Substitutions in a minibinder against a RidA family protein

The target was a RidA family protein, represented by this sequence: MPVTRFSPDGLQPHTPYEHVAVATGSRHIHVSGQIARLADGSPVAPGDLTGQVAQALRNTGRALAGADASFEDVVRLTFYVTNWSPEKIGPFMAGIESVVEELGLPWPLPPASLIGVDHLFEPDVLVELEATAISE

The starting minibinder had this sequence: MKVFYYAFYYDDDGDINVESYVLEDDDDSLSKEEVAEKYAKEYVDDNPDIDKFVFFFIVDGYFYRIKIKR

Predicted starting complex, target first:
């Protein structure tokens, strides 16, 4: 029983993520920030937040698989989005929805944050995703 | 109630399409979830050529994901 996710009474209900994840296991897996780049360094979805969110999630899934883990083991997701404003929630969520079935994402998502930033390390990068997982 | 939602659907070529809506619903006889279901049904009824939909609703801060397959 590696990860249990839930939202206790007293916290806002009906969020697209669970408020809490409790995990037991000896393996603590940290995935570096993933951006919309292919393995050869070529960019994916320039100017397209939806496409970049989808690709950052795909890259995170690949990193997890390299550690013999999956999104079922994830206890924390943190999204950094450049120049965040409320109207971007739709393109952002569309990116997630486009890969939910492909990647087997838990729904609601694991505990998650979205944090607006001015810039990420390269000018074309609109989103960066960090993930933490715990497994046996 | 303030209602914000996204409708996602796959067209005949298999491509995902998204549309968004912002509105207020003044019917106080409906719960937040019932409001989301109302607008999902209206969208589905207005798009008879589409077979599969996913909606993300925010109704007064509550999030509802609704999947509909015709």
């Amino acid at each position: 029983m590696p990860v249990t996710r839930f939202s206790p009474d007293g916290l806002q209900p009906h969020t697209p993520y669970e408020h809490v994840a409790v995990a037991t296991g000896s393996r603590h897996i940290h995935v570096s920030g993933q951006i919309a780049r292919l393995a050869d360094g070529s960019p994916v979805a320039p100017g397209d937040l939806t496409g970049q969110v989808a690709q950052a999630l795909r890259n995170t899934g690949r990193a997890l698989a390299g550690a013999d883990a999956s999104f079922e083991d994830v206890v924390r997701l943190t999204f950094y989005v450049t120049n965040w404003s409320p109207e971007k929630i739709g393109p952002f969520m569309a990116g997630i929805e486009s890969v939910v079935e492909e990647l087997g994402l838990p729904w609601p998502l694991p505990p998650a944050s979205l944090i607006g930033v001015d810039h990420l390390f390269e000018p074309d990068v609109l989103v960066e995703l960090e993930a933490t997982a715990i497994s046996e | 109630m303030k209602v914000f939602y996204y409708a996602f659907y796959y067209d005949d070529d298999g491509d995902i399409n998204v549309e968004s809506y912002v509105l207020e619903d003044d019917d106080d006889s409906l719960s937040k979830e019932e409001v989301a279901e109302k607008y999902a049904k209206e969208y589905v009824d207005d798009n008879p050529d589409i077979d599969k939909f996913v909606f993300f609703f925010i109704v007064d801060g509550y999030f509802y994901r609704i999947k509909i397959k015709r």

All structures and binding outcomes described here were predicted by computation, and none was measured in an experiment.

Trial 1. The binder substitution I16L left predicted binding essentially unchanged. On strand 2 of the binder, I16 had rested against target S98, whereas leucine met target A94, a turn earlier in the same helix. Binder Y6 also lost its hydrogen bond to the backbone of target G90. The similarly sized side chain apparently traded one modest contact for another, and the starting design remained the parent.

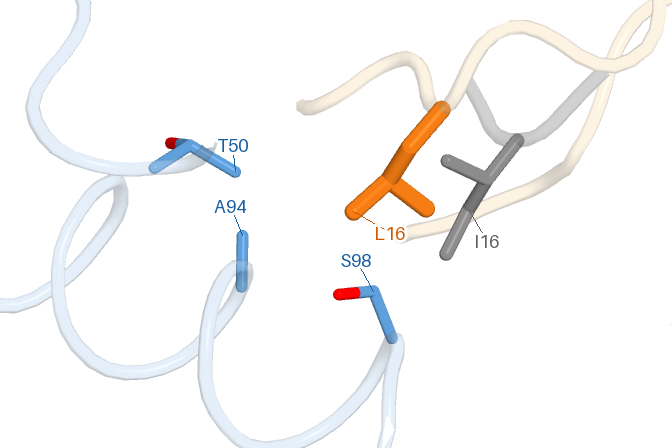
I16L is shown with target T50, A94 and S98, with the old side chain in gray, the new one in orange and the target residues in blue. Only one of the repeated predictions is pictured each time, with dashes for its possible hydrogen bonds; the discussion ignores those that don't recur across predictions.

Trial 2. Y62E/F63R/Y64A was predicted to destabilize the complex and was not kept. In the parent, these aromatic residues of strand 4 lay along a target loop: Y62 against target P13 and H14, F63 against target T15 and P16, and Y64 against target H14. Binder F63 also shared a backbone hydrogen bond with target H14. The variant could not be placed reliably on the target. Charged or small side chains may suit these proline and histidine rings poorly, although no single substitution could be blamed.

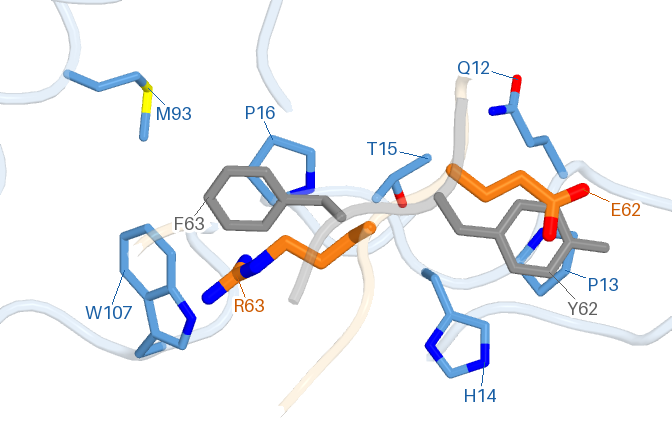
F63R and Y62E are overlaid on the parent's pose beside target Q12, P13, H14, T15, P16, M93 and W107.

Trial 3. With Y62F/R65W, predicted binding was reduced, and the parent was retained. R65, on binder strand 4, had formed a salt bridge with target E97 while lying against target W107. Tryptophan cannot supply that charge, whereas Y62F removed only a hydroxyl from the ring beside target P13 and H14. The lost salt bridge was therefore a plausible cause, but the substitutions were not separated and the variant's position was uncertain.

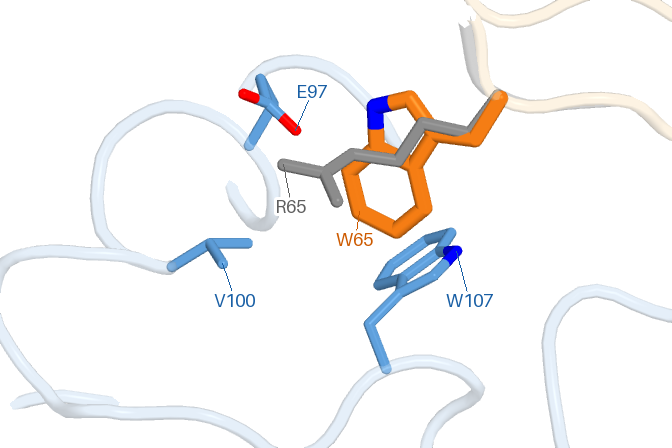
R65W is superimposed on the parent's pose with target E97, V100 and W107.

Trial 4. F8Y/R65L lowered predicted binding and was discarded. F8, on binder strand 1, had covered M93, A94 and E97 of the target helix. Tyrosine added a hydroxyl near this partly nonpolar patch, and leucine at binder position 65 removed the charge that had paired with target E97. Either could have been costly, and no dependable model of the new contacts emerged.

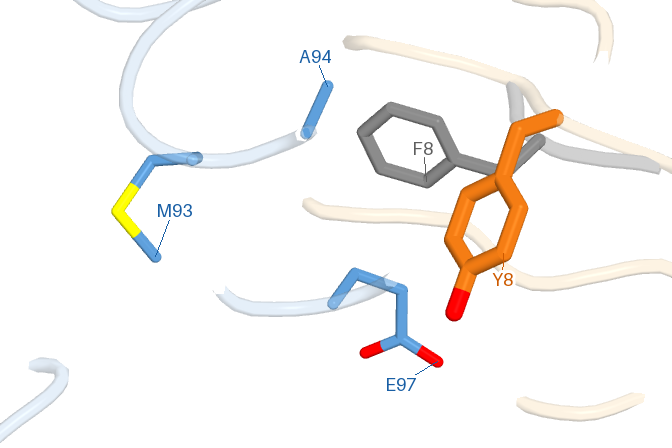
F8Y is laid onto the parent's pose next to target M93, A94 and E97.

Trial 5. The pair F56L/R65I was predicted to destabilize the complex, so the parent stood. From binder strand 3, F56 had contacted target M93, E97 and W107, the last two of which also met binder R65. The variant had no well-defined binding mode. Smaller aliphatic residues presumably could not replace both a broad ring and a positive charge on this shared patch.

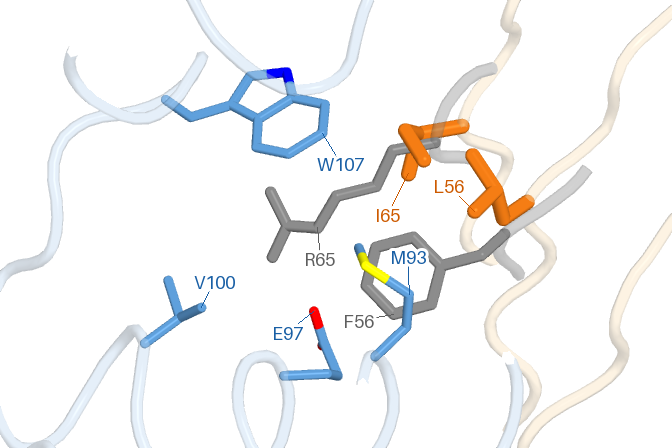
F56L and R65I appear with target M93, E97, V100 and W107.

Trial 6. Y6N/R65N/K67R reduced predicted binding and was not carried forward. Y6, on binder strand 1, had lain over target I89 and G90 and hydrogen-bonded to the glycine backbone. K67, in a binder loop, had formed a salt bridge with target E101. Arginine preserved that charge, but the asparagines removed the ring at position 6 and the charge at position 65 that had faced target E97. These losses offered only a tentative explanation, since the variant's placement was unreliable.

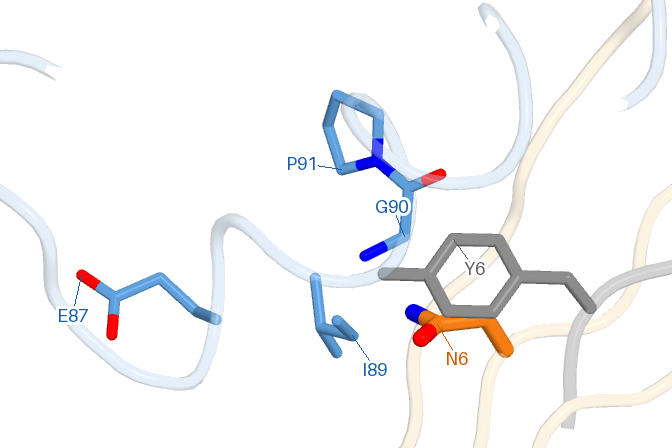
Y6N is shown alongside target E87, I89, G90 and P91.

Trial 7. For Y6T/F63V/Y64V, the prediction was a less stable complex, and the variant was dropped. Short, branched side chains replaced the rings that had met target I89 and G90 in the helix and target H14, T15 and P16 in the loop. The new contacts could not be established, but these residues probably had too little reach to cover the same surfaces.

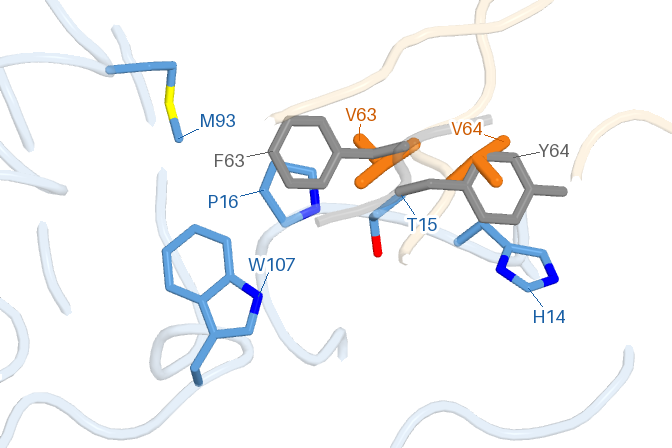
F63V and Y64V are overlaid on the parent's pose with target H14, T15, P16, M93 and W107.

Trial 8. F63S/Y64D weakened predicted binding and was set aside. Serine and aspartate offer little nonpolar surface in place of the strand 4 rings that had rested on target H14, T15 and P16. No trustworthy pose was obtained. Together with trials 2 and 7, the result suggested that the target loop favored a large ring at one or both of these positions.

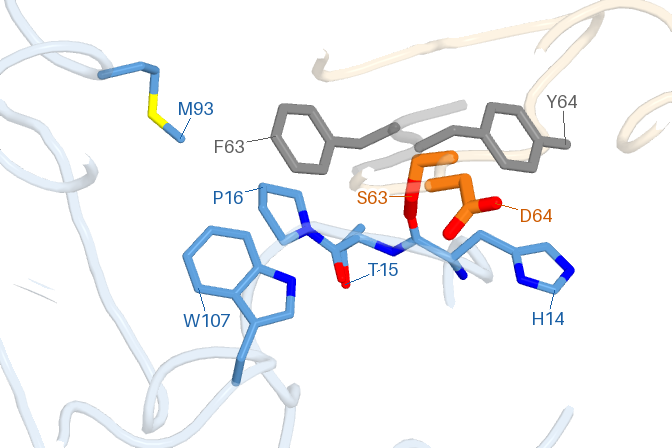
F63S and Y64D are drawn with target H14, T15, P16, M93 and W107.

Trial 9. Y62A alone made no appreciable difference to predicted binding, and the parent kept its tyrosine. Alanine removed the ring that had touched target P13 and H14, which suggested that those contacts contributed little. The inference was limited by the variant's uncertain position on the target.

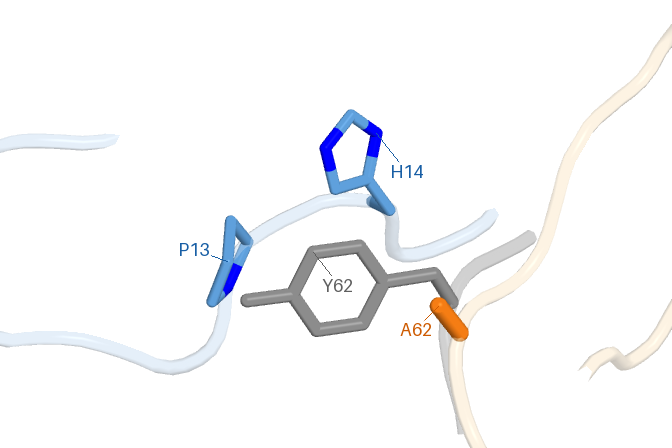
Y62A is shown beside target P13 and H14.

Trial 10. I16L/F63Y/R65L was predicted to destabilize the complex and was rejected. I16L had been neutral by itself, so suspicion fell on the hydroxyl added near target T15 and P16, or on the loss of the arginine that paired with target E97. The latter agreed with the earlier variants lacking binder R65, but the new contacts were unresolved and neither cause was isolated.

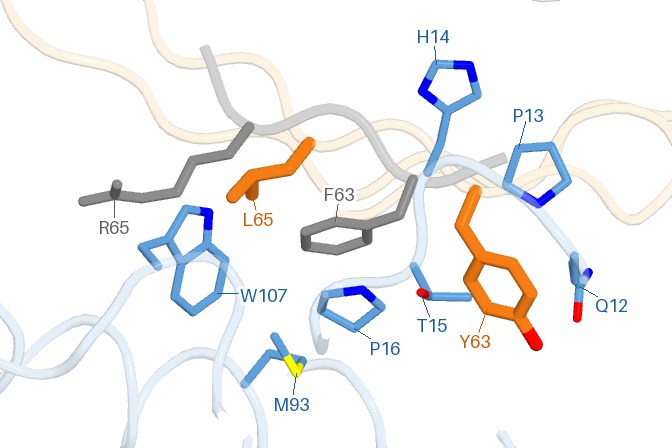
F63Y and R65L appear with target Q12, P13, H14, T15, P16, M93 and W107.

Trial 11. After Y64F, predicted binding was about the same, and the substitution was not adopted. Phenylalanine kept the ring that had leaned on target H14 and lacked only the hydroxyl. That group thus seemed dispensable, although the model was too uncertain to show whether the ring stayed in place.

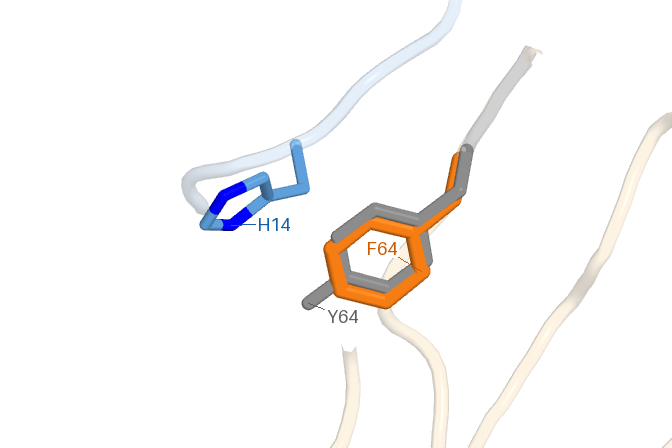
Y64F is shown with target H14.

Trial 12. Y6F/F56N/R65H gave reduced predicted binding, leaving the parent in place. Binder position 6 lost its hydroxyl near target G90, and position 56 became small and polar opposite target M93 and W107. Histidine, shorter than arginine and mostly uncharged, was an unlikely replacement in the salt bridge to target E97. The variant did not settle into a reliable pose, and these effects could not be disentangled.

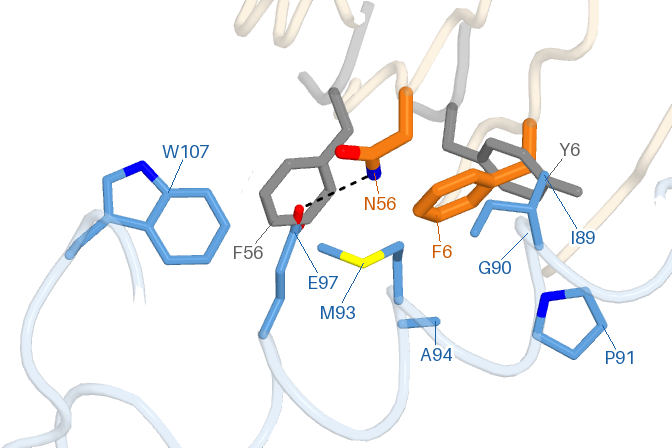
Y6F and F56N are drawn with target I89, G90, P91, M93, A94, E97 and W107.

Trial 13. The combination F56A/G61P/Y62Q was predicted to destabilize the complex and was not retained. G61, in the binder loop before strand 4, had made a backbone hydrogen bond to target Q12. Proline, which restricts the backbone and has no amide hydrogen, may have distorted this turn, while alanine removed the ring facing target M93, E97 and W107. Y62Q seemed a less likely cause, given the tolerance for alanine there. The variant's own contacts remained undetermined.

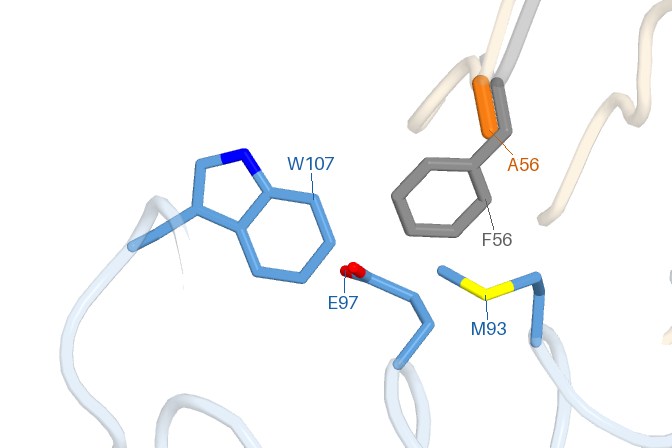
F56A is superimposed on the parent's pose near target M93, E97 and W107.

Trial 14. F56D by itself reduced predicted binding, and phenylalanine was kept. The substitution removed a ring from the nonpolar side chains of target M93 and W107 and introduced a negative charge near target E97. Lost packing and repulsion could both have contributed, though the variant could not be positioned with confidence. Unlike the earlier combinations, this trial tied a loss directly to binder position 56.

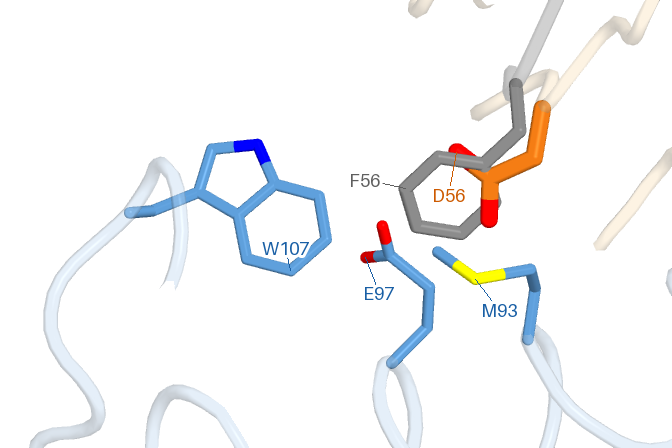
F56D is shown with target M93, E97 and W107.

Trial 15. Y43W was predicted to stabilize the complex greatly, and the variant became the parent. Position 43 lay in helix 1 of the binder, where neither tyrosine nor tryptophan made a persistent contact with the target. Elsewhere, binder V18 gained contact with target G90, binder F56 exchanged target W107 for target P16, and binder Y6 lost its hydrogen bond to target G90. The larger ring may have altered how the helix supported the binding sheet, but the contacts did not explain the size of the gain.

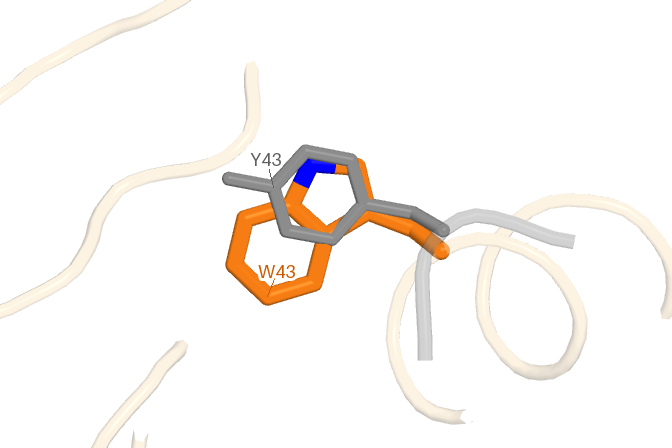
Y43W is shown on the binder, with no target residue near enough to be drawn.

Trial 16. F8V/F63W improved predicted binding over the Y43W parent, and both substitutions were carried forward. Binder W63 kept the backbone hydrogen bond to target H14 and the contacts with target T15 and P16. It no longer packed against H14, but reached target I89 and M93. Binder V8 still met target A94 and E97 while giving up M93. In addition, binder V18 gained target P91, binder F56 left target P16 for E97 and W107, and binder I16 lost a contact with target E97. The indole appeared to span the target's loop and helix and to take over the methionine from position 8, although neither substitution was tested alone.

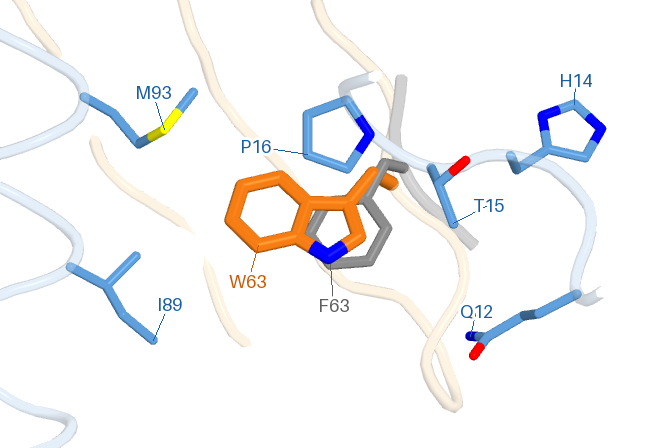
F63W appears with target Q12, H14, T15, P16, I89 and M93.

Trial 17. With I16L/D28E/K69E, predicted binding was sharply reduced, and the trial 16 design remained the parent. Binder I16 had sat against target A94 and S98, whereas leucine only grazed these residues and target T50. Binder loop positions 28 and 69 had no lasting target contact before or after. Because I16L had been neutral in trial 1, leucine alone was not an evident explanation. It may have fitted less well in the newer parent, or the charge reversal at position 69 may have been unfavorable toward the target's acidic helix.

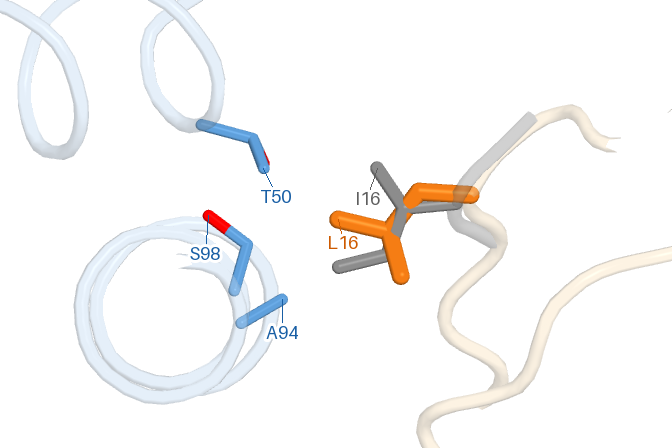
I16L is drawn with target T50, A94 and S98.

Trial 18. E37R/K41R/V54T was predicted to stabilize the complex, and all three substitutions were kept. On binder strand 3, V54 had simply rested against target E97. Threonine, similar in shape, preserved that contact and added a hydrogen bond to the glutamate. Binder K67 also gained a salt bridge to target E97. Positions 37 and 41, in binder helix 1, made no consistent target contact in either design. Better polar pairing around target E97 was the most visible explanation, but a contribution from the arginines could not be excluded.

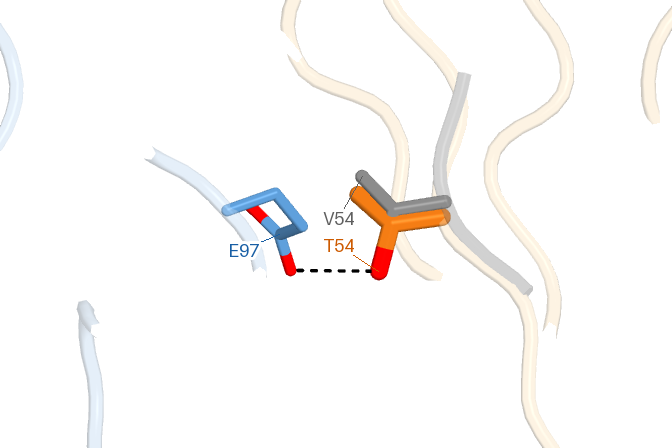
V54T is shown with target E97.

The best design overall came from trial 18 and carried F8V/E37R/K41R/Y43W/V54T/F63W. Its predicted binding was far better than that of the starting design, and its interface was modelled with confidence.

Its sequence was: MKVFYYAVYYDDDGDINVESYVLEDDDDSLSKEEVARKYAREWVDDNPDIDKFTFFFIVDGYWYRIKIKR

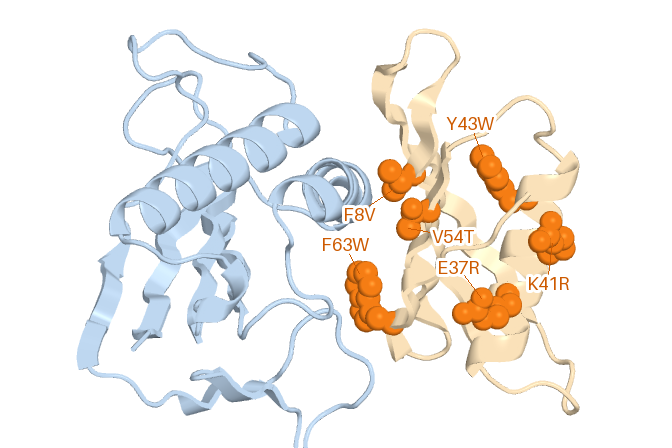
The whole final complex is shown with the target in pale blue, the binder in pale orange and the side chains that differ from the start as orange spheres.

Taken together, the predictions favored a binder sheet that covered both the target loop from Q12 to P16 and the target helix from I89 to E101. Aromatic side chains suited the surface between them: binder F56 lay against target M93, E97 and W107, and binder W63 met target T15, P16 and M93 while pairing its backbone with target H14. The tryptophan was favored together with a smaller valine at binder position 8. Binder Y6, V8, I16 and V18 supplied largely nonpolar cover along the target helix. The acidic end of that helix was matched by a hydrogen-bonding threonine at binder position 54 and by positive side chains at 65 and 67, all directed at target E97, with K67 also reaching target E101. Away from the interface, tryptophan at binder position 43 gave the only large predicted gain traceable to a single substitution.

The predictions argued most directly against aspartate at binder position 56. They also disfavored every variant that otherwise removed the ring at 56 or 63, replaced R65 or put proline at 61, although those changes were tested only in combinations, as was the strongly unfavorable I16L/D28E/K69E. The ring at binder position 62 and the hydroxyl at 64 appeared more expendable, with the reservation that neither variant lacking them had a reliable pose.